# A minibinder against a Sphingomonas head-tail adaptor protein

The most distinctive residue of this site is a leucine in a loop of the target, the head-tail adaptor protein from Sphingomonas. Hydrophobic side chains of the 71-residue starting minibinder gather around it, while the binder's second helix lies across the neighbouring strands. Every structure and every effect on binding described here comes from computation rather than experiment.

Target sequence: MSAEFAGALTQRVAILRRSADRDDLGGAAGDWSVVAGAWAALEPITAAAWGEGDLPTATPRWRAVLRVGADVAPGDRLQWRLLLLTVRTVGTDPAWPDRIALTLEEDR

Starting binder: SRFEREMLAPLRPFRARFGLSESNLRDLVLVIREFGEEAIQDIAEFLREHGLADEARRLAERMRRIWRAHQ

In silico complex, binder last:
């Protein structure tokens, strides 16, 4: 991982996943639990980046970049500061094999 | 749980201010349980960035007391 890329990962996030079964914390099946912590770069994206037009007051959306190998999947949640962001896509680009890119939507 | 109940109380005043859902607050408590001081500092820094330095300090102190009490 390049020093430039590593230096851009300045935001701490927690990755949460909904359990398919009863978790060890005593929650019912389907409870959320923390999978991991990670460092990320985050930036907001406009509604126009979603293709065809959204509602004029569409919920804010974000792009995040993490190290390759991060344990994150669509449907997971990222807790960033006080915000909860639902992972919509996880993508890779062969030109940058040291990172993955996520699109996120604020859970409102 | 007792930890969740105690930790939610100091976080609830910020719910409306930042547009947080109840689910978001519960997830935040899970993060605090798992990461302790690191999570508390991240939350306090966020509040300081939003001009809430006194609130950040008081919240961090209260969260630490609650977290330590459940070790």
């Amino acid at each position: 991982m390049s020093a430039e890329f590593a230096g851009a990962l300045t935001q701490r996030v927690a990755i949460l996943r909904r359990s398919a079964d009863r978790d060890d914390l005593g929650g019912a099946a389907g409870d959320w639990s923390v999978v991991a912590g990670a460092w990320a770069a985050l930036e907001p994206i406009t509604a126009a980046a979603w293709g065809e037009g959204d509602l004029p007051t569409a919920t804010p959306r974000w792009r995040a970049v993490l190290r390759v190998g991060a344990d994150v999947a669509p449907g997971d949640r990222l807790q960033w500061r006080l915000l909860l962001l639902t992972v919509r896509t996880v993508g890779t680009d062969p030109a940058w094999p040291d990172r993955i890119a996520l699109t996120l939507e604020e859970d409102r | 749980s007792r930890f969740e109940r105690e930790m939610l109380a100091p976080l609830r005043p910020f719910r409306a201010r930042f547009g947080l859902s109840e689910s978001n607050l519960r997830d935040l408590v899970l993060v605090i349980r798992e990461f302790g001081e690191e999570a508390i500092q991240d939350i306090a820094e966020f509040l300081r960035e939003h001009g809430l330095a006194d609130e950040a300090r008081r919240l961090a102190e209260r969260m630490r007391r609650i977290w330590r009490a459940h070790q």

Each step makes one substitution in the baseline, the best design up to that point.

## Helix 3, from the target's loop to Arg12

The first step changes binder leucine 47, which only grazes target Leu82, to tyrosine. Once it is introduced, the predicted interaction weakens, and leucine stays. The variant cannot be placed reliably on the target, so no contacts explain the loss.

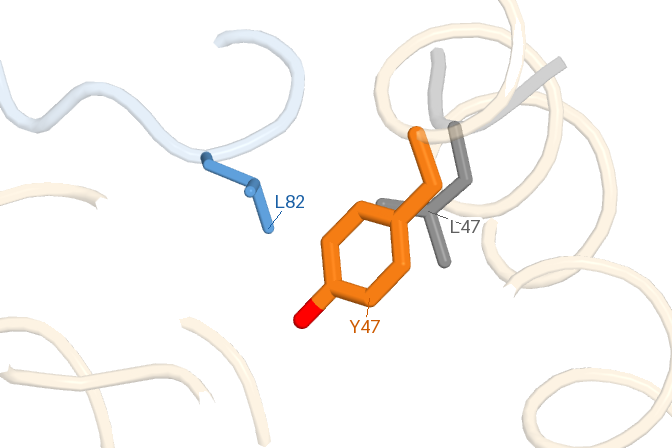
Leucine 47 to tyrosine beside target Leu82, with the old side chain gray, the new one orange and the target blue. The close-ups each come from a single predicted structure, whose polar contacts are dashed; the text follows the consensus of the predictions, so the two can differ.

Binder Glu49 forms a salt bridge with target Arg81. The glutamate 49 to arginine variant is dropped, as it is predicted to bind worse. Its position is uncertain, but the likely trouble is that an attractive pair becomes two positive charges.

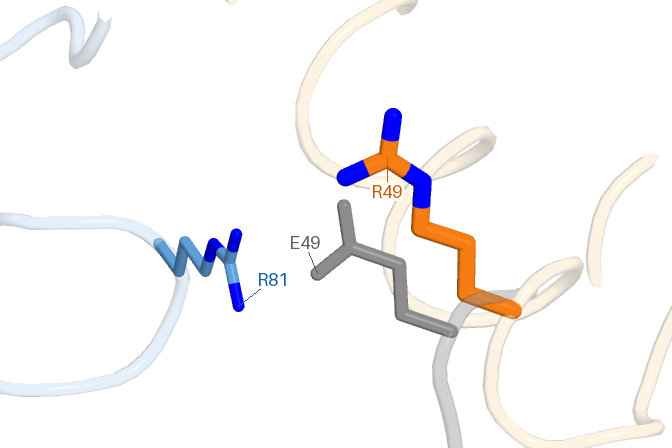
Glutamate 49 to arginine, with target Arg81.

Glutamate 49 to lysine replaces the same partner of target Arg81. Against the baseline, it is predicted to make a poorer binder, and glutamate remains. Again no dependable complex emerges; lysine is slimmer than arginine but presumably meets the same repulsion.

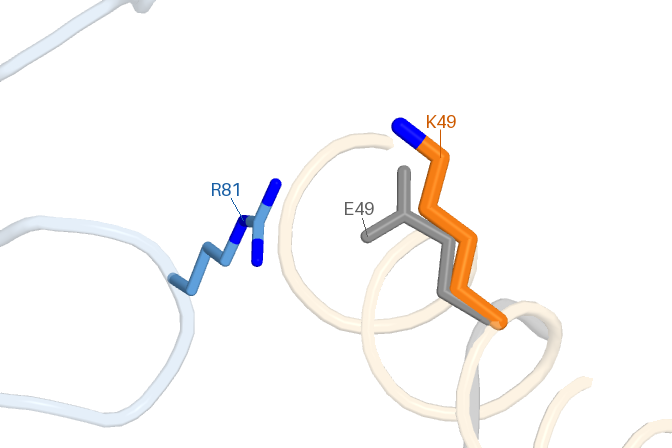
Glutamate 49 to lysine, with target Arg81.

Near the start of helix 3, binder Glu38 rests against target Arg12 and forms a salt bridge with it. Once glutamate 38 to proline is in the sequence, predicted affinity is higher, and this becomes the baseline. Pro38 still touches Arg12, without the charge pairing, and binder Asn24 loses its hydrogen bond to the backbone of target Leu84. Those losses do not explain a gain. Proline often suits the first turn of a helix, so it may steady the binder's own shape.

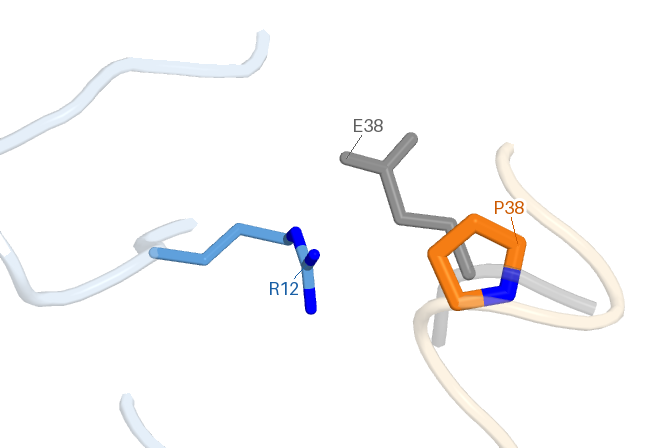
Glutamate 38 to proline, with target Arg12.

## Helix 2 and the loop before it

Binder Val31 nestles among target Ala14, Leu16 and Gln79. It would seem that valine 31 to tryptophan leaves computed affinity far lower, so valine is kept. There is no trustworthy pose to inspect, but an indole is probably too large to fit between the helix and the strands.

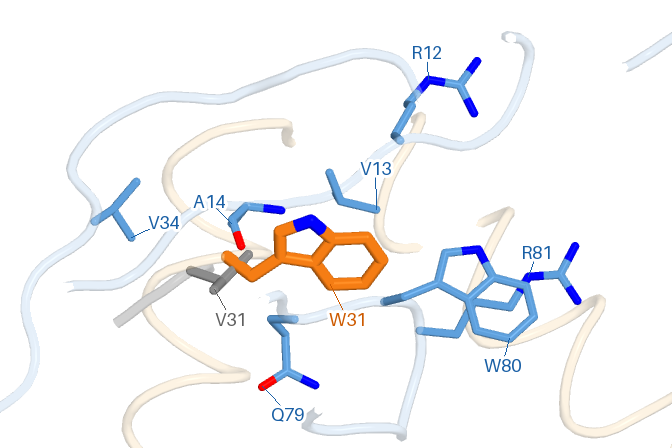
Valine 31 to tryptophan, with target residues including Ala14, Val34 and Gln79.

In the preceding loop, binder Leu20 now only brushes target Leu82. Once leucine 20 to proline is introduced, the modelled interaction weakens sharply, and the baseline stands. The binder finds no clear placement. So light a contact hardly accounts for this, and proline may instead distort the loop.

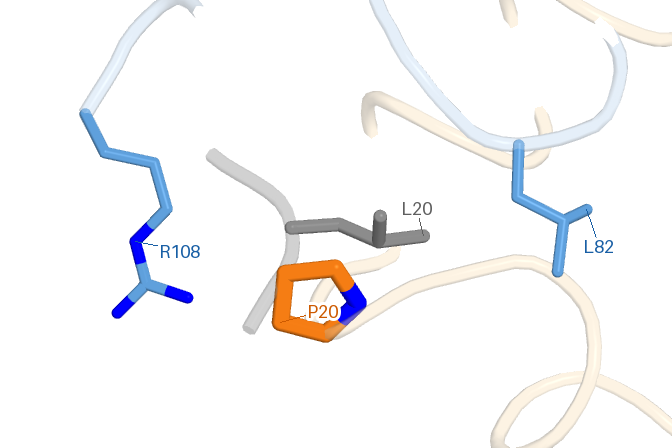
Leucine 20 to proline, with target Leu82 and Arg108.

Binder Asp27 lies against target Leu16 and Leu84 and makes a salt bridge with Arg77. The aspartate 27 to tryptophan variant is discarded, with much worse predicted binding. Its contacts cannot be read with confidence, though it plausibly crowds the site while depriving Arg77 of a polar partner.

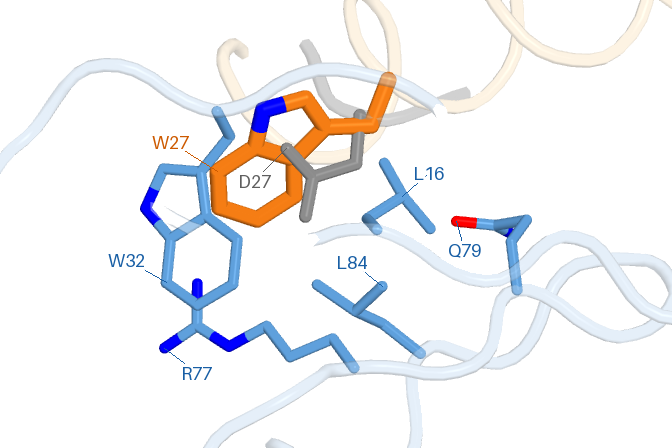
Aspartate 27 to tryptophan, with target Leu16, Trp32, Arg77, Gln79 and Leu84.

One turn along, binder Leu30 covers target Leu16 and Trp32. Against the baseline, leucine 30 to glutamate is predicted to make a far poorer binder and is set aside. No convincing pose results, perhaps because a carboxylate must shed water to lie on this hydrophobic patch and gets little in return.

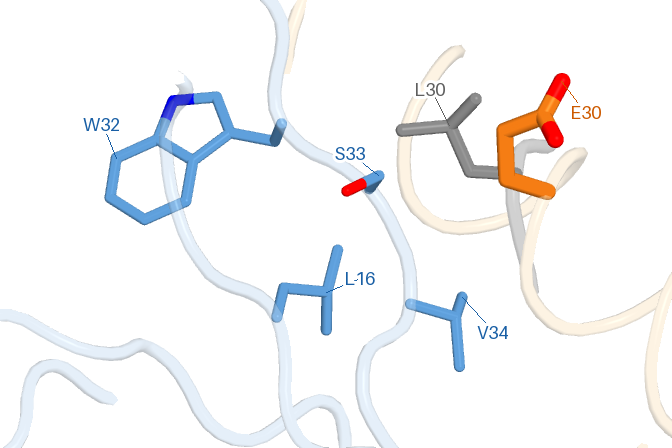
Leucine 30 to glutamate, with target Leu16, Trp32, Ser33 and Val34.

## The binder's acidic side chains

In the current baseline, binder Asp42 forms a salt bridge with target Arg12. With aspartate 42 to isoleucine in the sequence, affinity is expected to be lower, so aspartate stays. The variant's placement is unresolved, but isoleucine cannot pair with a charge, which is the likely cost.

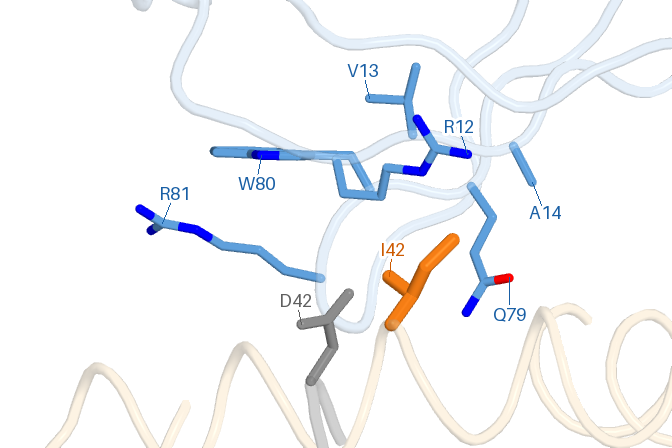
Aspartate 42 to isoleucine, with target residues including Arg12, Gln79 and Arg81.

The next step returns to the binder's salt bridge with target Arg81. Glutamate 49 to tyrosine appears to leave predicted affinity much lower and is not kept. It too lacks a reliable pose. Since a neutral ring loses as well as the positive side chains, the missing negative charge is probably the common cause.

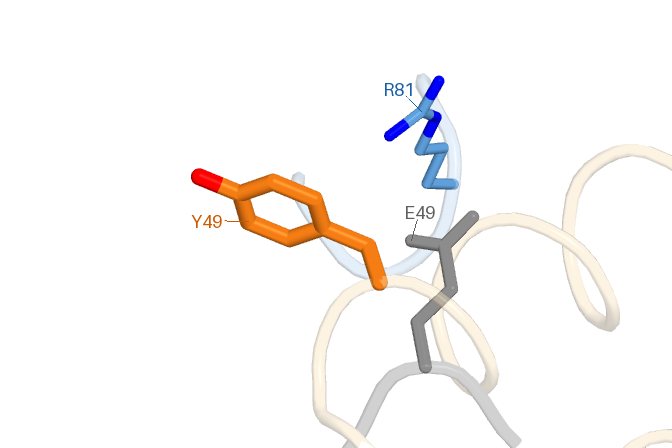
Glutamate 49 to tyrosine, with target Arg81.

Late in helix 2, the binder's Glu34 leans on the target's Val34. Once glutamate 34 to aspartate is introduced, the computed interaction weakens greatly, and glutamate is retained. No well-defined complex is available to show why. The charge is the same, so the shorter reach or aspartate's poorer fit in helices may be responsible.

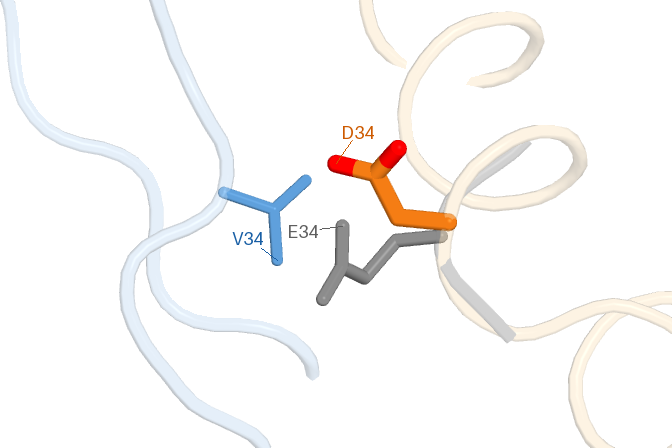
Binder glutamate 34 to aspartate, with target Val34.

## Around target Leu82 and Leu16

Leucine 20 to glutamate revisits the binder loop residue that skims target Leu82. This variant is dropped, being predicted to bind far worse. It cannot be positioned with any certainty. With both proline and glutamate costly here, leucine may be supporting the binder's own packing near the interface.

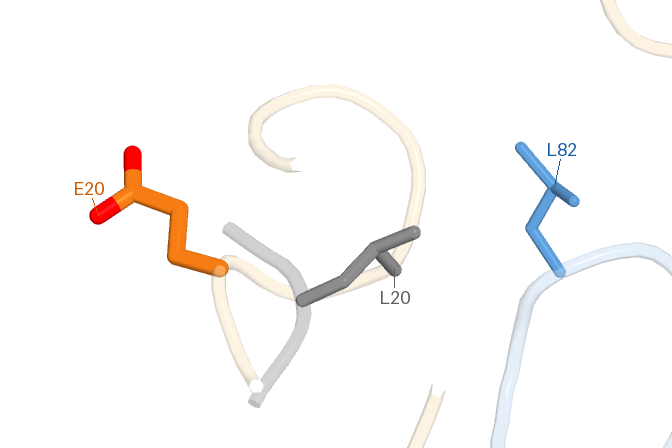
Leucine 20 to glutamate, laid onto the earlier design's pose, with target Leu82.

Aspartate 27 to glutamine replaces the binder acid that touches target Leu16 and Leu84 and pairs with Arg77. Against the baseline, it is predicted to make a far better binder, and it is carried forward with Pro38. Gln27 keeps both leucine contacts, adds packing against target Trp32 and Arg77, and hydrogen bonds to Arg77, while binder Ser23 loses its own bond to that arginine. A longer, neutral amide seems to suit this mixed surface, satisfying the arginine without aspartate's charge beside the leucines or tryptophan's bulk.

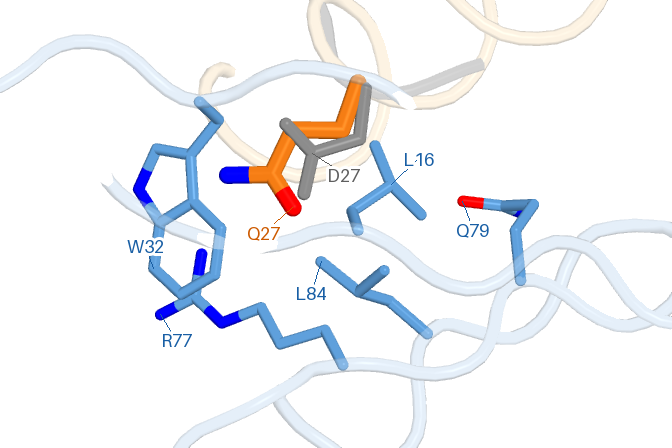
Aspartate 27 to glutamine, with target Leu16, Trp32, Arg77, Gln79 and Leu84.

Next comes valine 31 to glutamate, at the binder position seated on target Ala14, Leu16 and Gln79. Once it is in the sequence, predicted affinity is far lower, and valine remains. The binding geometry is uncertain, but burying a charge on this largely nonpolar spot is probably expensive.

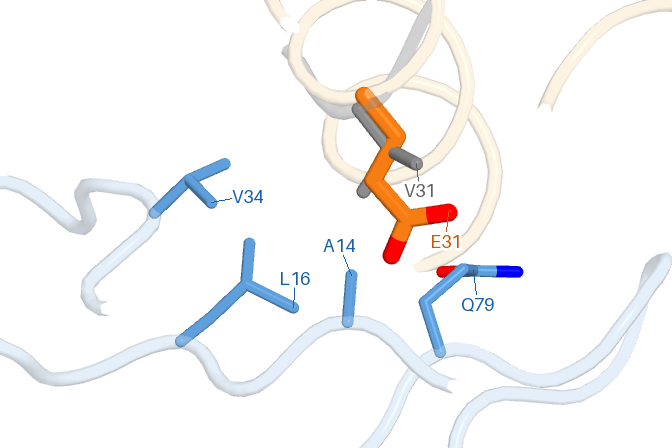
Valine 31 to glutamate, laid onto the earlier design's pose, with target Ala14, Leu16, Val34 and Gln79.

Binder Ile43, in helix 3, belongs to the cluster around target Leu82. It would seem that isoleucine 43 to phenylalanine leaves modelled affinity much lower, so isoleucine stays. Phe43 still meets Leu82, and the contacts do not explain the loss. The rigid ring may fit poorly among its neighbours.

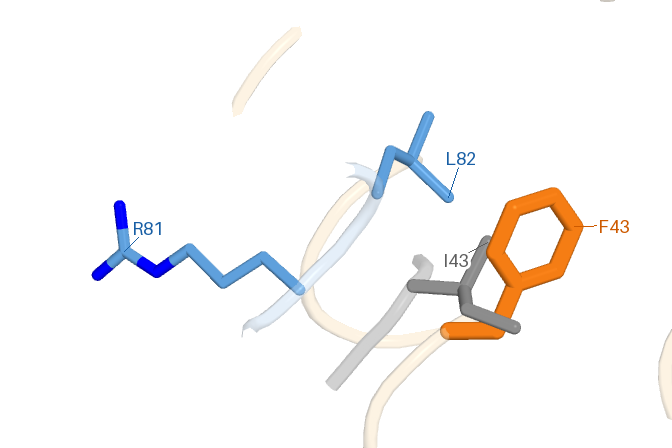
Isoleucine 43 to phenylalanine, with target Arg81 and Leu82.

## Around target Gln79 and Arg81

Valine 31 to proline again alters the binder's contact with target Ala14, Leu16 and Gln79. Once it is introduced, the predicted interaction weakens, and the baseline holds. Pro31 reaches Ala14 and Gln79, but both it and binder Gln27 lose Leu16. New contacts, from binder Asn24 to target Asp107 and from binder Leu28 to target Leu82 and Leu84, apparently do not compensate. Being small and nonpolar may make proline less damaging than tryptophan or glutamate, though it probably strains the helix.

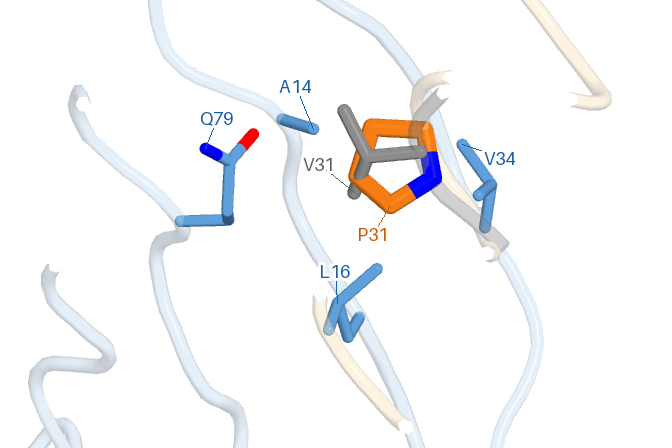
Valine 31 to proline, with target Ala14, Leu16, Val34 and Gln79.

Aspartate 42 to serine exchanges the binder's salt-bridge partner for target Arg12 for a small hydroxyl. The variant is discarded, with far worse computed binding. Ser42 touches target Arg81 instead, binder Glu45 gains a salt bridge to Arg81, and binder Phe35 reaches target Ala14. As with isoleucine, losing the charge that faces Arg12 seems to be what counts.

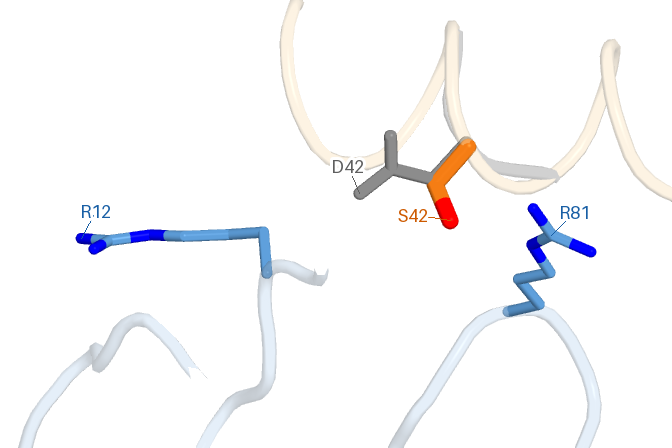
Aspartate 42 to serine, with target Arg12 and Arg81.

Binder Leu28, in helix 2, presses against target Gln79. Compared with the baseline, leucine 28 to threonine is predicted to make a better binder, and it is kept. Thr28 itself makes only glancing contact with target Gln79 and Leu82. Elsewhere, binder Phe18 gains a backbone hydrogen bond to target Arg108, binder Asn24 bonds to the backbone of target Asp107, and binder Glu45 settles against target Arg81. The smaller side chain may let the surrounding surfaces sit closer.

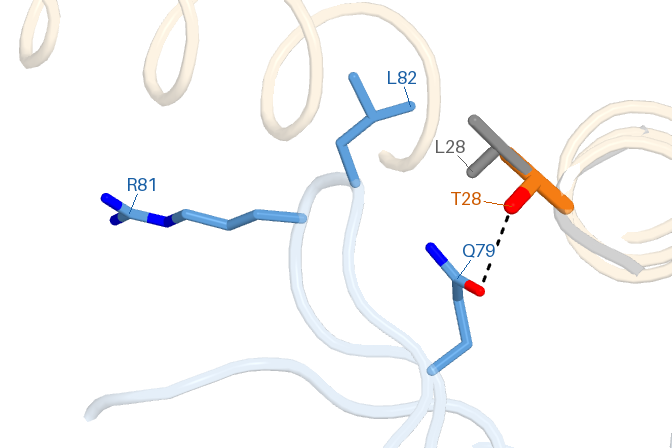
Leucine 28 to threonine, with target Gln79, Arg81 and Leu82.

## The interface as a whole

The best design combines glutamate 38 to proline, aspartate 27 to glutamine and leucine 28 to threonine. It is predicted to bind far better than the start, and its interface is modelled with confidence.

Final binder: SRFEREMLAPLRPFRARFGLSESNLRQTVLVIREFGEPAIQDIAEFLREHGLADEARRLAERMRRIWRAHQ

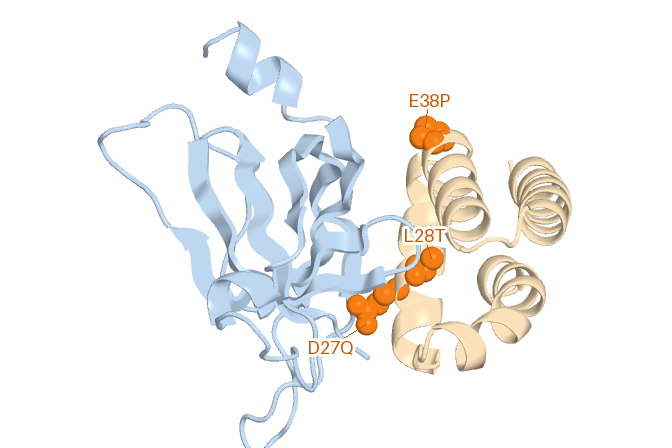
The final complex, with the target pale blue, the binder pale orange and the side chains that differ from the start as orange spheres.

Across the target's strands, the predictions favor uncharged side chains of moderate size in the middle of helix 2. Binder Gln27 offers an amide to target Arg77 while covering the hydrophobic patch beside it, binder Leu30 lies on target Trp32, and compact Val31 fits against target Ala14, Leu16 and Gln79. Threonine is preferred to leucine at binder position 28, and glutamate to aspartate at 34.

Around target Leu82, the favored design keeps a hydrophobic cluster of Phe18, Leu20, Ile43 and Phe46. Helix 3 does best with proline at 38 and acids at 42 and 49, facing target Arg12 and Arg81 respectively. Salt bridges therefore need judging individually: these two appear worth keeping, whereas those from positions 27 and 38 give way to better predicted binding.

The predictions argue against larger aromatic rings at binder positions 27, 31, 43 and 47, against glutamate at 20, 30 and 31, and against proline at 20 or 31.